# Substitutions in a nanobody against an Arcticibacter protein

The target was the dinitrogenase iron-molybdenum cofactor biosynthesis domain-containing protein from Arcticibacter.

Target sequence: MIIGIAIQENVLYSRIHRQFGRCPWFAIYDSSSDELTYVKNAEQDSVKDAGLNVASMLIAEGVTKVVAGRFGILTADYLREQRVQMIIPLKDEMTLEGLLENINPARVSKQKL

Starting nanobody (numbered sequentially, not by an antibody scheme): QVQLQESGGGLVQPGGSLRLSCAASGRGALDRAVGWFRQAPGKGREFVASIRGPGGITDYTDSVKGRFTISRDNAKNTMYLQMNNLKPEDTATYYCARRRLMQPVGPASSYDHWGQGTQVTVSS

Backbone model:
């Protein structure tokens, strides 16, 4: 399962970004292999269609779930049409690492100092 | 862990056809971009074709456009390369490969899972 996560910074302690199409970075996580990569959002400063363009790009990469604080109406309609699940964290302080541990509990068993 | 196994290679005359198969192990193994590379003796691995996304977005190297068709069957966890109008220049070991997240489609360095290869020989 491949998940696209809107984040503020390209680090594990990053907060989840409020806006899907305007975040500075995406974390792309493959839960089947525990593989994570960071991608700078090329659409962050686009004049229009930022969310749609990001959604299209993520879908083409195999993403089936996306995480952000909110989604624009057109972007949400497109994601729904493409059967991509939209996940909005309940906690404002949710970090990338915390989210990944919820998705893959095996990450919790490995403690980093 | 994803494992890939090619089959369907062989000896064929120019103008002939072959269909290569790439069986993937593991659920969701074809969820990422997957593709075919080929390597002739003494040369590097050359991109041939790729398929990605739920709509099946395809890319082909110019020398195979119109002759080769990449496809996949997610229910069988298998990718295919239909090769028509084969030429001696198509002679190579063909590899299936699975792309790293968010990497370019063409460079071999973008791929981190490889099959063992199947030989295709086009000779009169």
């Amino acid at each position: 399962m491949i998940i696209g996560i809107a984040i503020q910074e390209n680090v594990l302690y990053s907060r989840i970004h409020r806006q899907f199409g305007r975040c500075p970075w995406f974390a792309i996580y493959d839960s089947s292999s525990d593989e994570l990569t960071y991608v700078k959002n090329a659409e962050q400063d686009s004049v229009k269609d930022a969310g749609l363009n990001v959604a299209s790009m993520l879908i083409a990469e195999g993403v089936t779930k996306v995480v952000a604080g909110r989604f624009g109406i057109l972007t949400a309609d497109y994601l729904r049409e493409q059967r991509v699940q939209m996940i909005i964290p309940l906690k404002d302080e949710m970090t990338l690492e915390g989210l990944l541990e919820n998705i893959n509990p095996a990450r919790v068993s490995k403690q980093k100092l | 862990q994803v494992q890939l196994q090619e089959s369907g290679g062989g000896l064929v005359q120019p103008g002939g056809s072959l269909r290569l198969s790439c069986a993937a192990s593991g659920r969701g193994a074809l969820d990422r971009a997957v593709g075919w590379f080929r390597q002739a003796p003494g040369k590097g691995r050359e991109f041939v074709a790729s398929i990605r996304g739920p709509g099946g977005i395809t890319d082909y190297t110019d020398s195979v456009k119109g002759r080769f068709t990449i496809s996949r069957d997610n229910a069988k966890n298998t990718m295919y390369l239909q090769m028509n109008n084969l030429k001696p220049e198509d002679t190579a070991t063909y590899y299936c490969a699975r792309r790293r997240l968010m990497q370019p489609v063409g460079p071999a360095s973008s791929y981190d899972h490889w099959g063992q290869g199947t030989q295709v020989t086009v000779s009169s």

Every structure here was generated by computation, and the effects on binding were predicted from those interfaces rather than measured.

## 1. I57R and R99N

Once I57R and R99N were made, the predicted interaction was severely undermined relative to the starting sequence. Binder I57 in CDR2 had rested against target A60, and binder R99 in CDR3 had formed a salt bridge with target E61. The mutant could not be placed reliably on the target. Neutral asparagine cannot keep that bridge, though the change at 57 may also have contributed. The starting design remained the parent sequence.

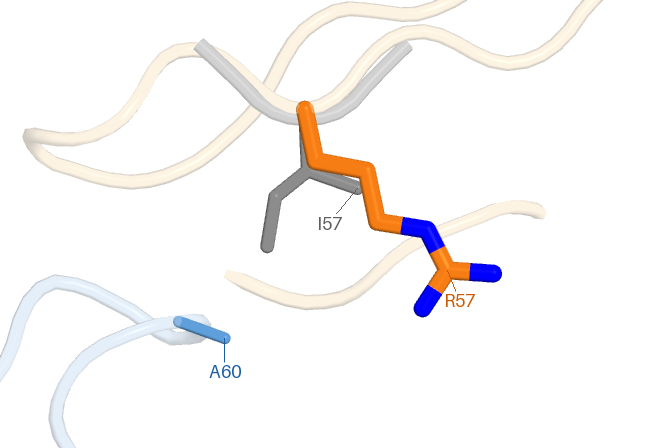
I57R overlaid on the parent's pose near target A60, with the old side chain gray, the new one orange and the target blue. Dashes in these pictures mark polar contacts in a single prediction; the description keeps to bonds found in a majority of the models.

## 2. R52G and R98S

Following R52G and R98S, predicted affinity decreased sharply against the parent sequence. Binder R52 had only grazed target A60 and E61, whereas binder R98 had paired with the charge of target D30. No dependable binding mode emerged. Removing two arginines near acidic residues plausibly cost electrostatic attraction, and neither substitution was kept.

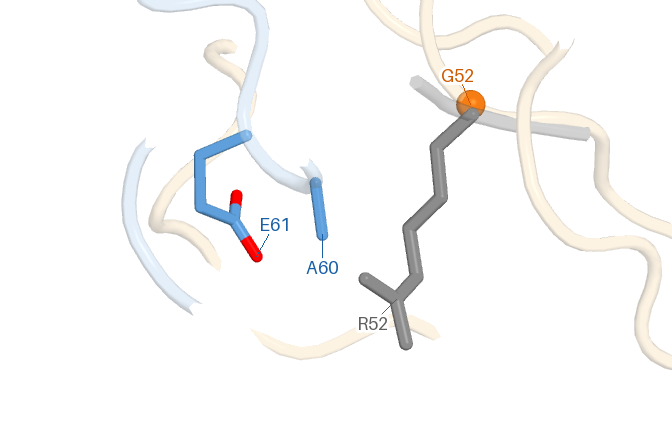
R52G laid onto the parent's pose, with target A60 and E61.

## 3. R52K and L101G

With R52K and L101G applied, binding was predicted to be greatly reduced. Binder L101 in CDR3 had nestled against I2, I28, E35 and T37 on the target's strands, while binder R52 made only marginal contact. The mutant's placement was uncertain. Lysine retains the charge, but glycine removes a whole hydrophobic side chain, making L101G the likelier cause. The parent sequence stood.

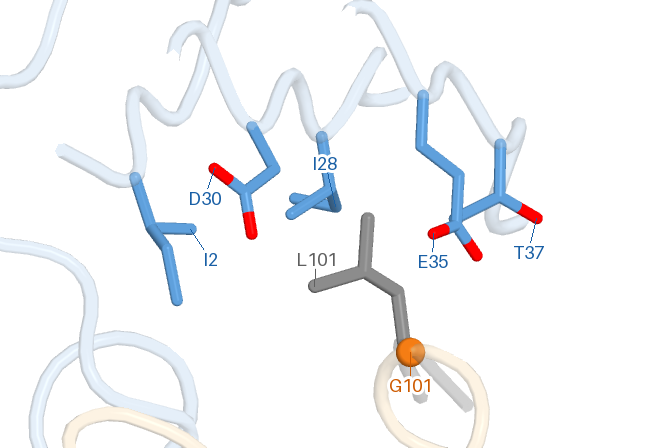
L101G on the parent's pose, among target I2, I28, D30, E35 and T37.

## 4. D31S and R98I

The binder was modified through D31S and R98I, and its predicted affinity fell steeply. Binder D31 in CDR1 had merely brushed target I2, E61 and G62. Isoleucine could not replace the salt bridge from binder R98 to target D30, which may explain why no convincing complex formed, although R98 was never changed alone. Both substitutions were dropped.

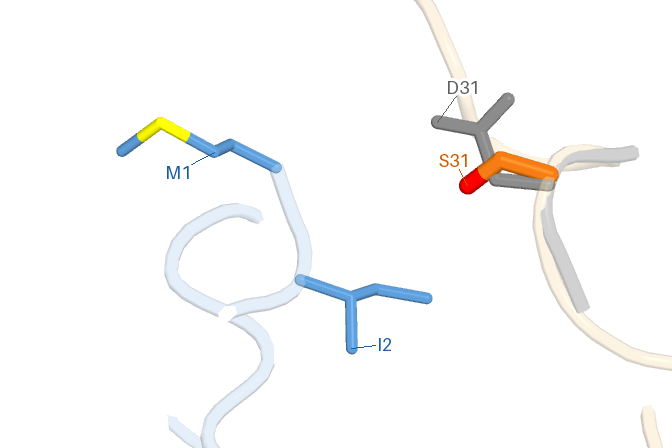
D31S beside target M1 and I2.

## 5. G53P and P54G

Once G53P and P54G were made, the modelled interaction was strengthened. Previously, binder G53 had made a backbone-to-backbone hydrogen bond with target A60, and binder P54 had leaned on target I59. After the swap, G54 took over the hydrogen bond, and P53 lay against target E61 and G62. The proline apparently fitted the end of this target helix better from its new position. This mutant became the parent sequence.

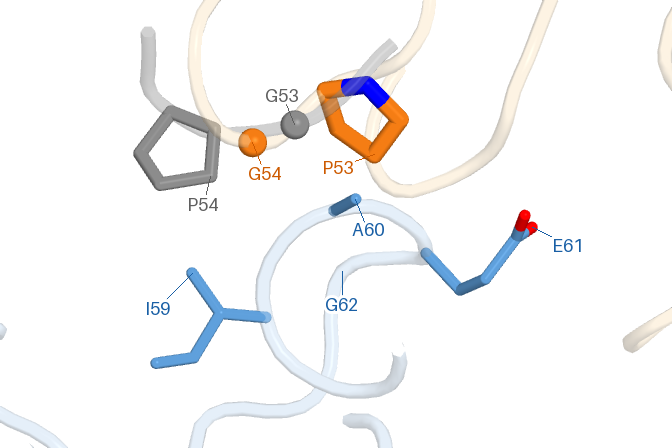
G53P and P54G with target I59, A60, E61 and G62.

## 6. R27G and R32M

Predicted affinity following R27G and R32M was far below that of the new parent sequence. In CDR1, R27 had only skimmed target S32, but binder R32 had formed salt bridges with target D30 and E35 and a hydrogen bond to target S33. Methionine is long but neither carries a charge nor donates side-chain hydrogen bonds, so losing that network was the probable cause. The mutant had no reliable pose and was set aside.

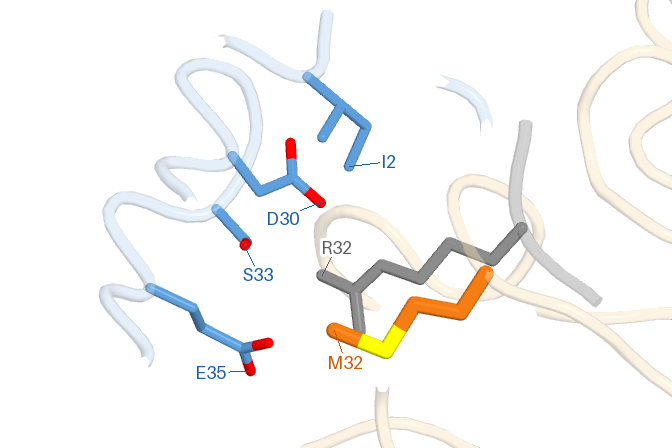
R32M with target I2, D30, S33 and E35.

## 7. D31S and G54D

With D31S and G54D applied, expected binding was much reduced. Binder S31 stayed at the fringe of the interface, as the aspartate had. Binder D54 lost the glycine's backbone hydrogen bond to target A60 and found no lasting partner, while binder L101 and M102 both lost contact with target T37. The loop may need glycine's conformational freedom, or aspartate may be unwelcome near this acidic surface. The parent sequence was retained.

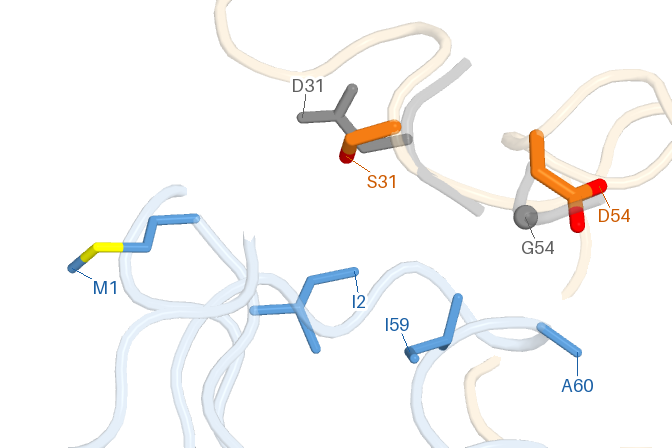
D31S and G54D with target M1, I2, I59 and A60.

## 8. A33G and R52K

The binder received A33G and R52K, and its predicted affinity rose. The contacts did not explain the gain. Binder position 33 made no consistent target contact as either residue, and binder K52 sat against target A60 and bridged to target E61, just as R52 did in the current parent. The result did support blaming L101G in mutant 3, since lysine was acceptable here. Both substitutions were carried forward.

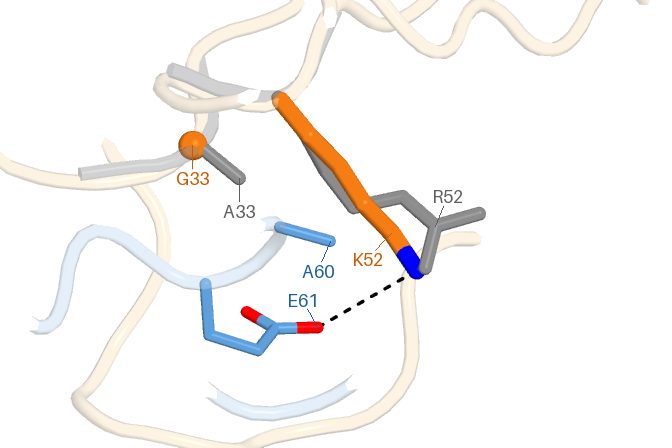
R52K and A33G with target A60 and E61.

## 9. D31M and L101F

Once D31M and L101F were made, the computed interaction was badly undermined. Binder D31 had been peripheral, while binder L101 had fitted against target I2, D30, E35 and T37. The mutant gave no trustworthy pose to inspect. A rigid aromatic ring may have been too bulky for the leucine's site, though an effect of D31M could not be excluded. Neither was kept.

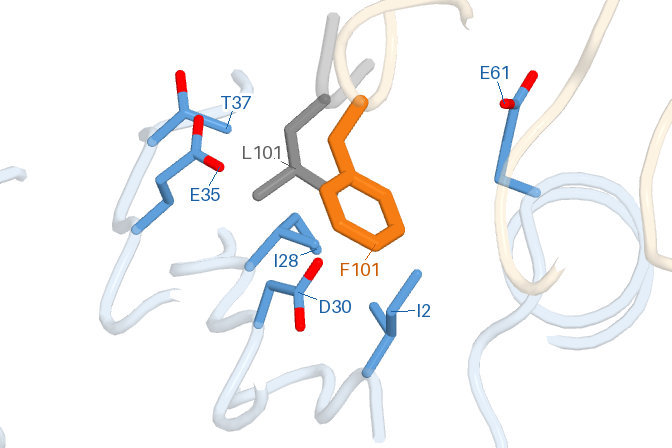
L101F on the parent's pose, with target I2, I28, D30, E35, T37 and E61.

## 10. G28D and R32N

Following G28D and R32N, predicted affinity decreased greatly from the parent sequence. Binder G28 had lightly touched target S32, and binder R32 had engaged target D30, S33 and E35. The mutant's position on the target was unresolved. Short, neutral asparagine cannot reproduce the salt bridges, and the new aspartate may have added repulsion. The pair was discarded.

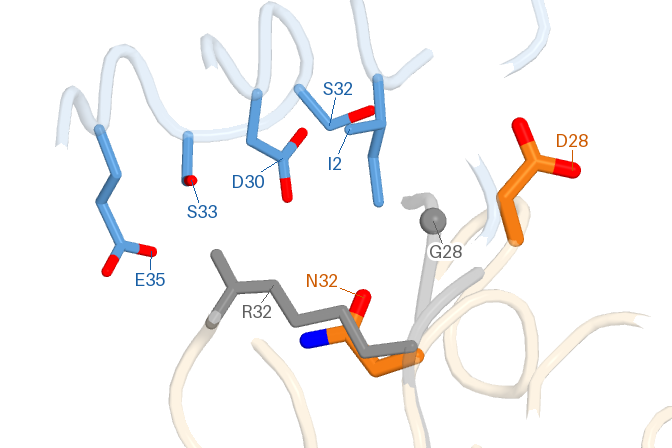
R32N and G28D on the parent's pose, with target I2, D30, S32, S33 and E35.

## 11. R32H and K52N

With R32H and K52N applied, modelled binding was strongly reduced. Binder H32 hydrogen-bonded to target D30, and binder N52 to the backbone of target A60, but the salt bridges from both positions were gone. Binder G54 also lost its bond to target A60, and binder L101 came away from target E35 and T37. Binder M102 gained a backbone hydrogen bond to target E61. Hydrogen bonds seemed a poor exchange for charge pairing and packing, and the parent sequence stayed.

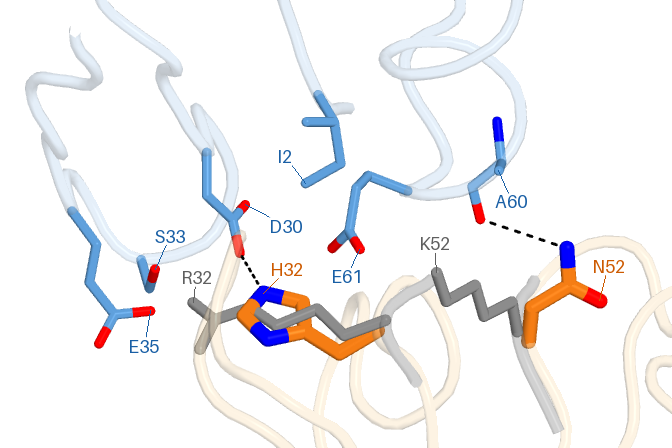
R32H and K52N with target I2, D30, S33, E35, A60 and E61.

## 12. K52V and I57Y

The binder was altered through K52V and I57Y, and its expected affinity fell heavily. Binder K52 had lain against target A60 and paired with target E61, while binder I57 by now scarcely reached A60. No clear binding mode was found. Valine removed the charge, and tyrosine may have crowded the target helix, but these effects could not be separated. Neither substitution was adopted.

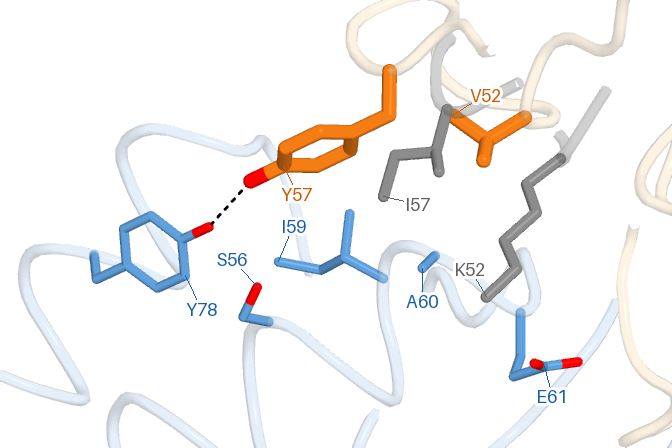
K52V and I57Y with target S56, I59, A60, E61 and Y78.

## 13. L30F and D31I

Once L30F and D31I were made, the predicted interaction was strengthened. Where binder D31 had made only glancing contacts, I31 settled against target M1 and I2, and binder P53 gained contact with target A60. Binder position 30 had no persistent target contact before or after. Isoleucine plausibly suited the target's hydrophobic N-terminal residues while removing a negative charge near target E61, although F30 may have helped indirectly. Both joined the parent sequence.

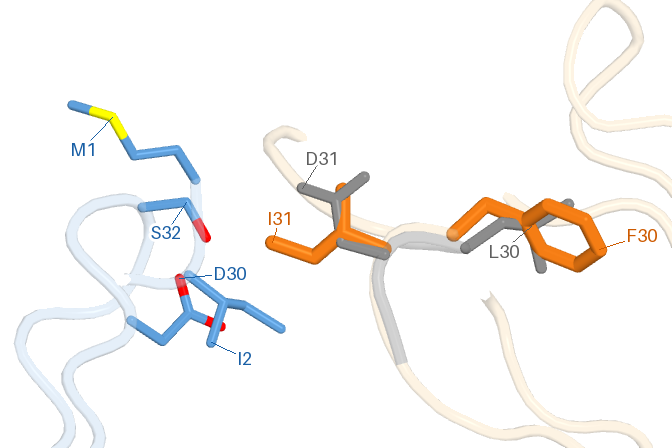
D31I and L30F with target M1, I2, D30 and S32.

## 14. R32S and L101V

Computed affinity following R32S and L101V dropped far below that of the parent sequence. Binder R32 had held target D30, S33 and E35, and binder L101 had covered target I2, I28, D30, E35 and T37. The mutant could not be positioned with confidence. Serine lacks arginine's charge and reach, and valine is shorter than leucine, so either could have loosened the hold on this patch. Both were rejected.

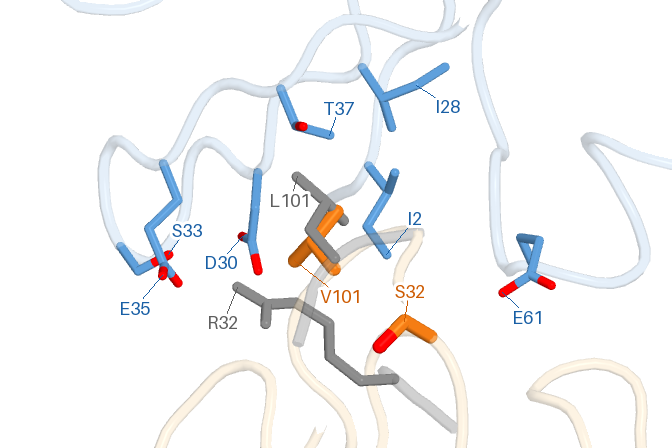
L101V and R32S on the parent's pose, with target I2, I28, D30, S33, E35, T37 and E61.

## 15. R27S and P53G

With R27S and P53G applied, predicted binding was reduced. Binder P53 had pressed against target A60, E61 and G62, which glycine only brushed, and binder K52 lost its packing against target E61. There were gains: binder S27 hydrogen-bonded to the backbone of target S32, binder I57 met target A60, and binder R98 bridged to target E35. These apparently failed to make up for the proline's fit, and the parent sequence was kept.

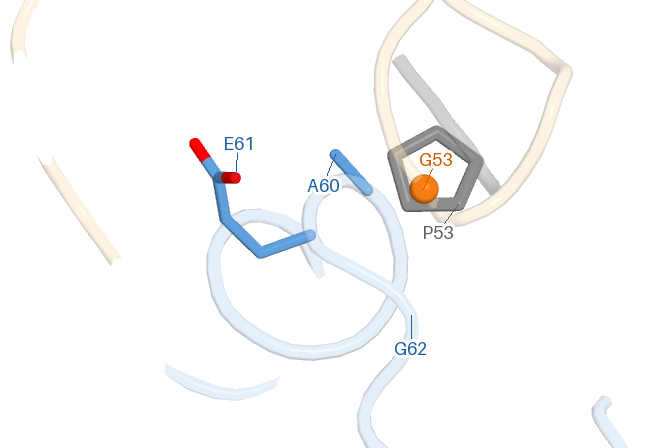
P53G with target A60, E61 and G62.

## 16. R27D and I57V

The binder was modified through R27D and I57V, and its predicted affinity held roughly steady. Before and after, binder position 27 only grazed target S32, as binder position 57 did target A60. Such loose contact probably explains why a charge reversal and a smaller side chain were tolerated. With no clear gain, neither was carried forward.

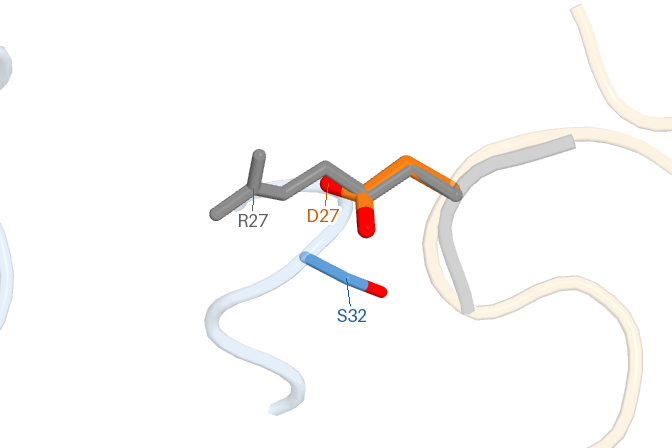
R27D beside target S32.

## The best design and what the target wants

The best design was mutant 13, which carried L30F, D31I, A33G, R52K, G53P and P54G. It was predicted to bind far better than the starting nanobody, with a confidently modelled interface.

Final sequence: QVQLQESGGGLVQPGGSLRLSCAASGRGAFIRGVGWFRQAPGKGREFVASIKPGGGITDYTDSVKGRFTISRDNAKNTMYLQMNNLKPEDTATYYCARRRLMQPVGPASSYDHWGQGTQVTVSS

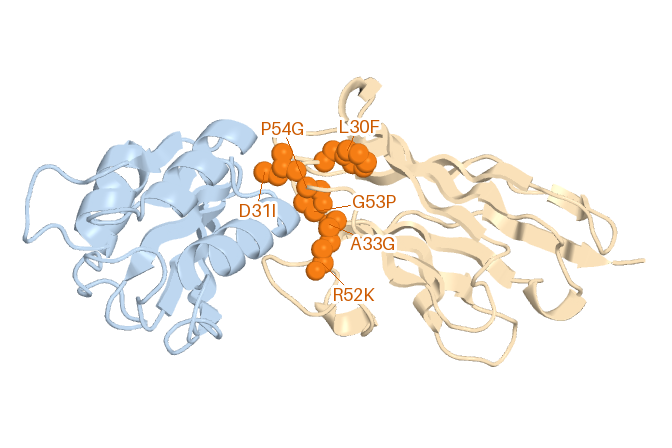
The whole final complex, with the target pale blue, the binder pale orange and the side chains that differ from the start as orange spheres.

The predictions favored long, positively charged side chains opposite the target's acids: binder R32 for target D30 and E35, and binder K52 and R99 for target E61. Binder R98 also looked worth keeping, although its early salt bridge was absent from the final interface.

They also favored well-fitted hydrophobic side chains, with binder I31 against target M1 and I2, and binder L101 on the target's strands. Binder M102 spanned target I28, T37, V39, M57 and E61, but was never varied. At the end of the target helix, the preferred binder arrangement was P53 for packing, followed by G54 for the backbone bond to target A60.

Binder positions 27 and 57 tolerated some change, and binder D112 remained an untested like charge near target E35. Because substitutions always came in pairs, each single-position lesson is an inference. On that basis, the predictions argued against removing the binder's positive charges at 32, 52, 98 or 99, making L101 smaller or aromatic, reverting P53 to glycine, or placing aspartate at 54.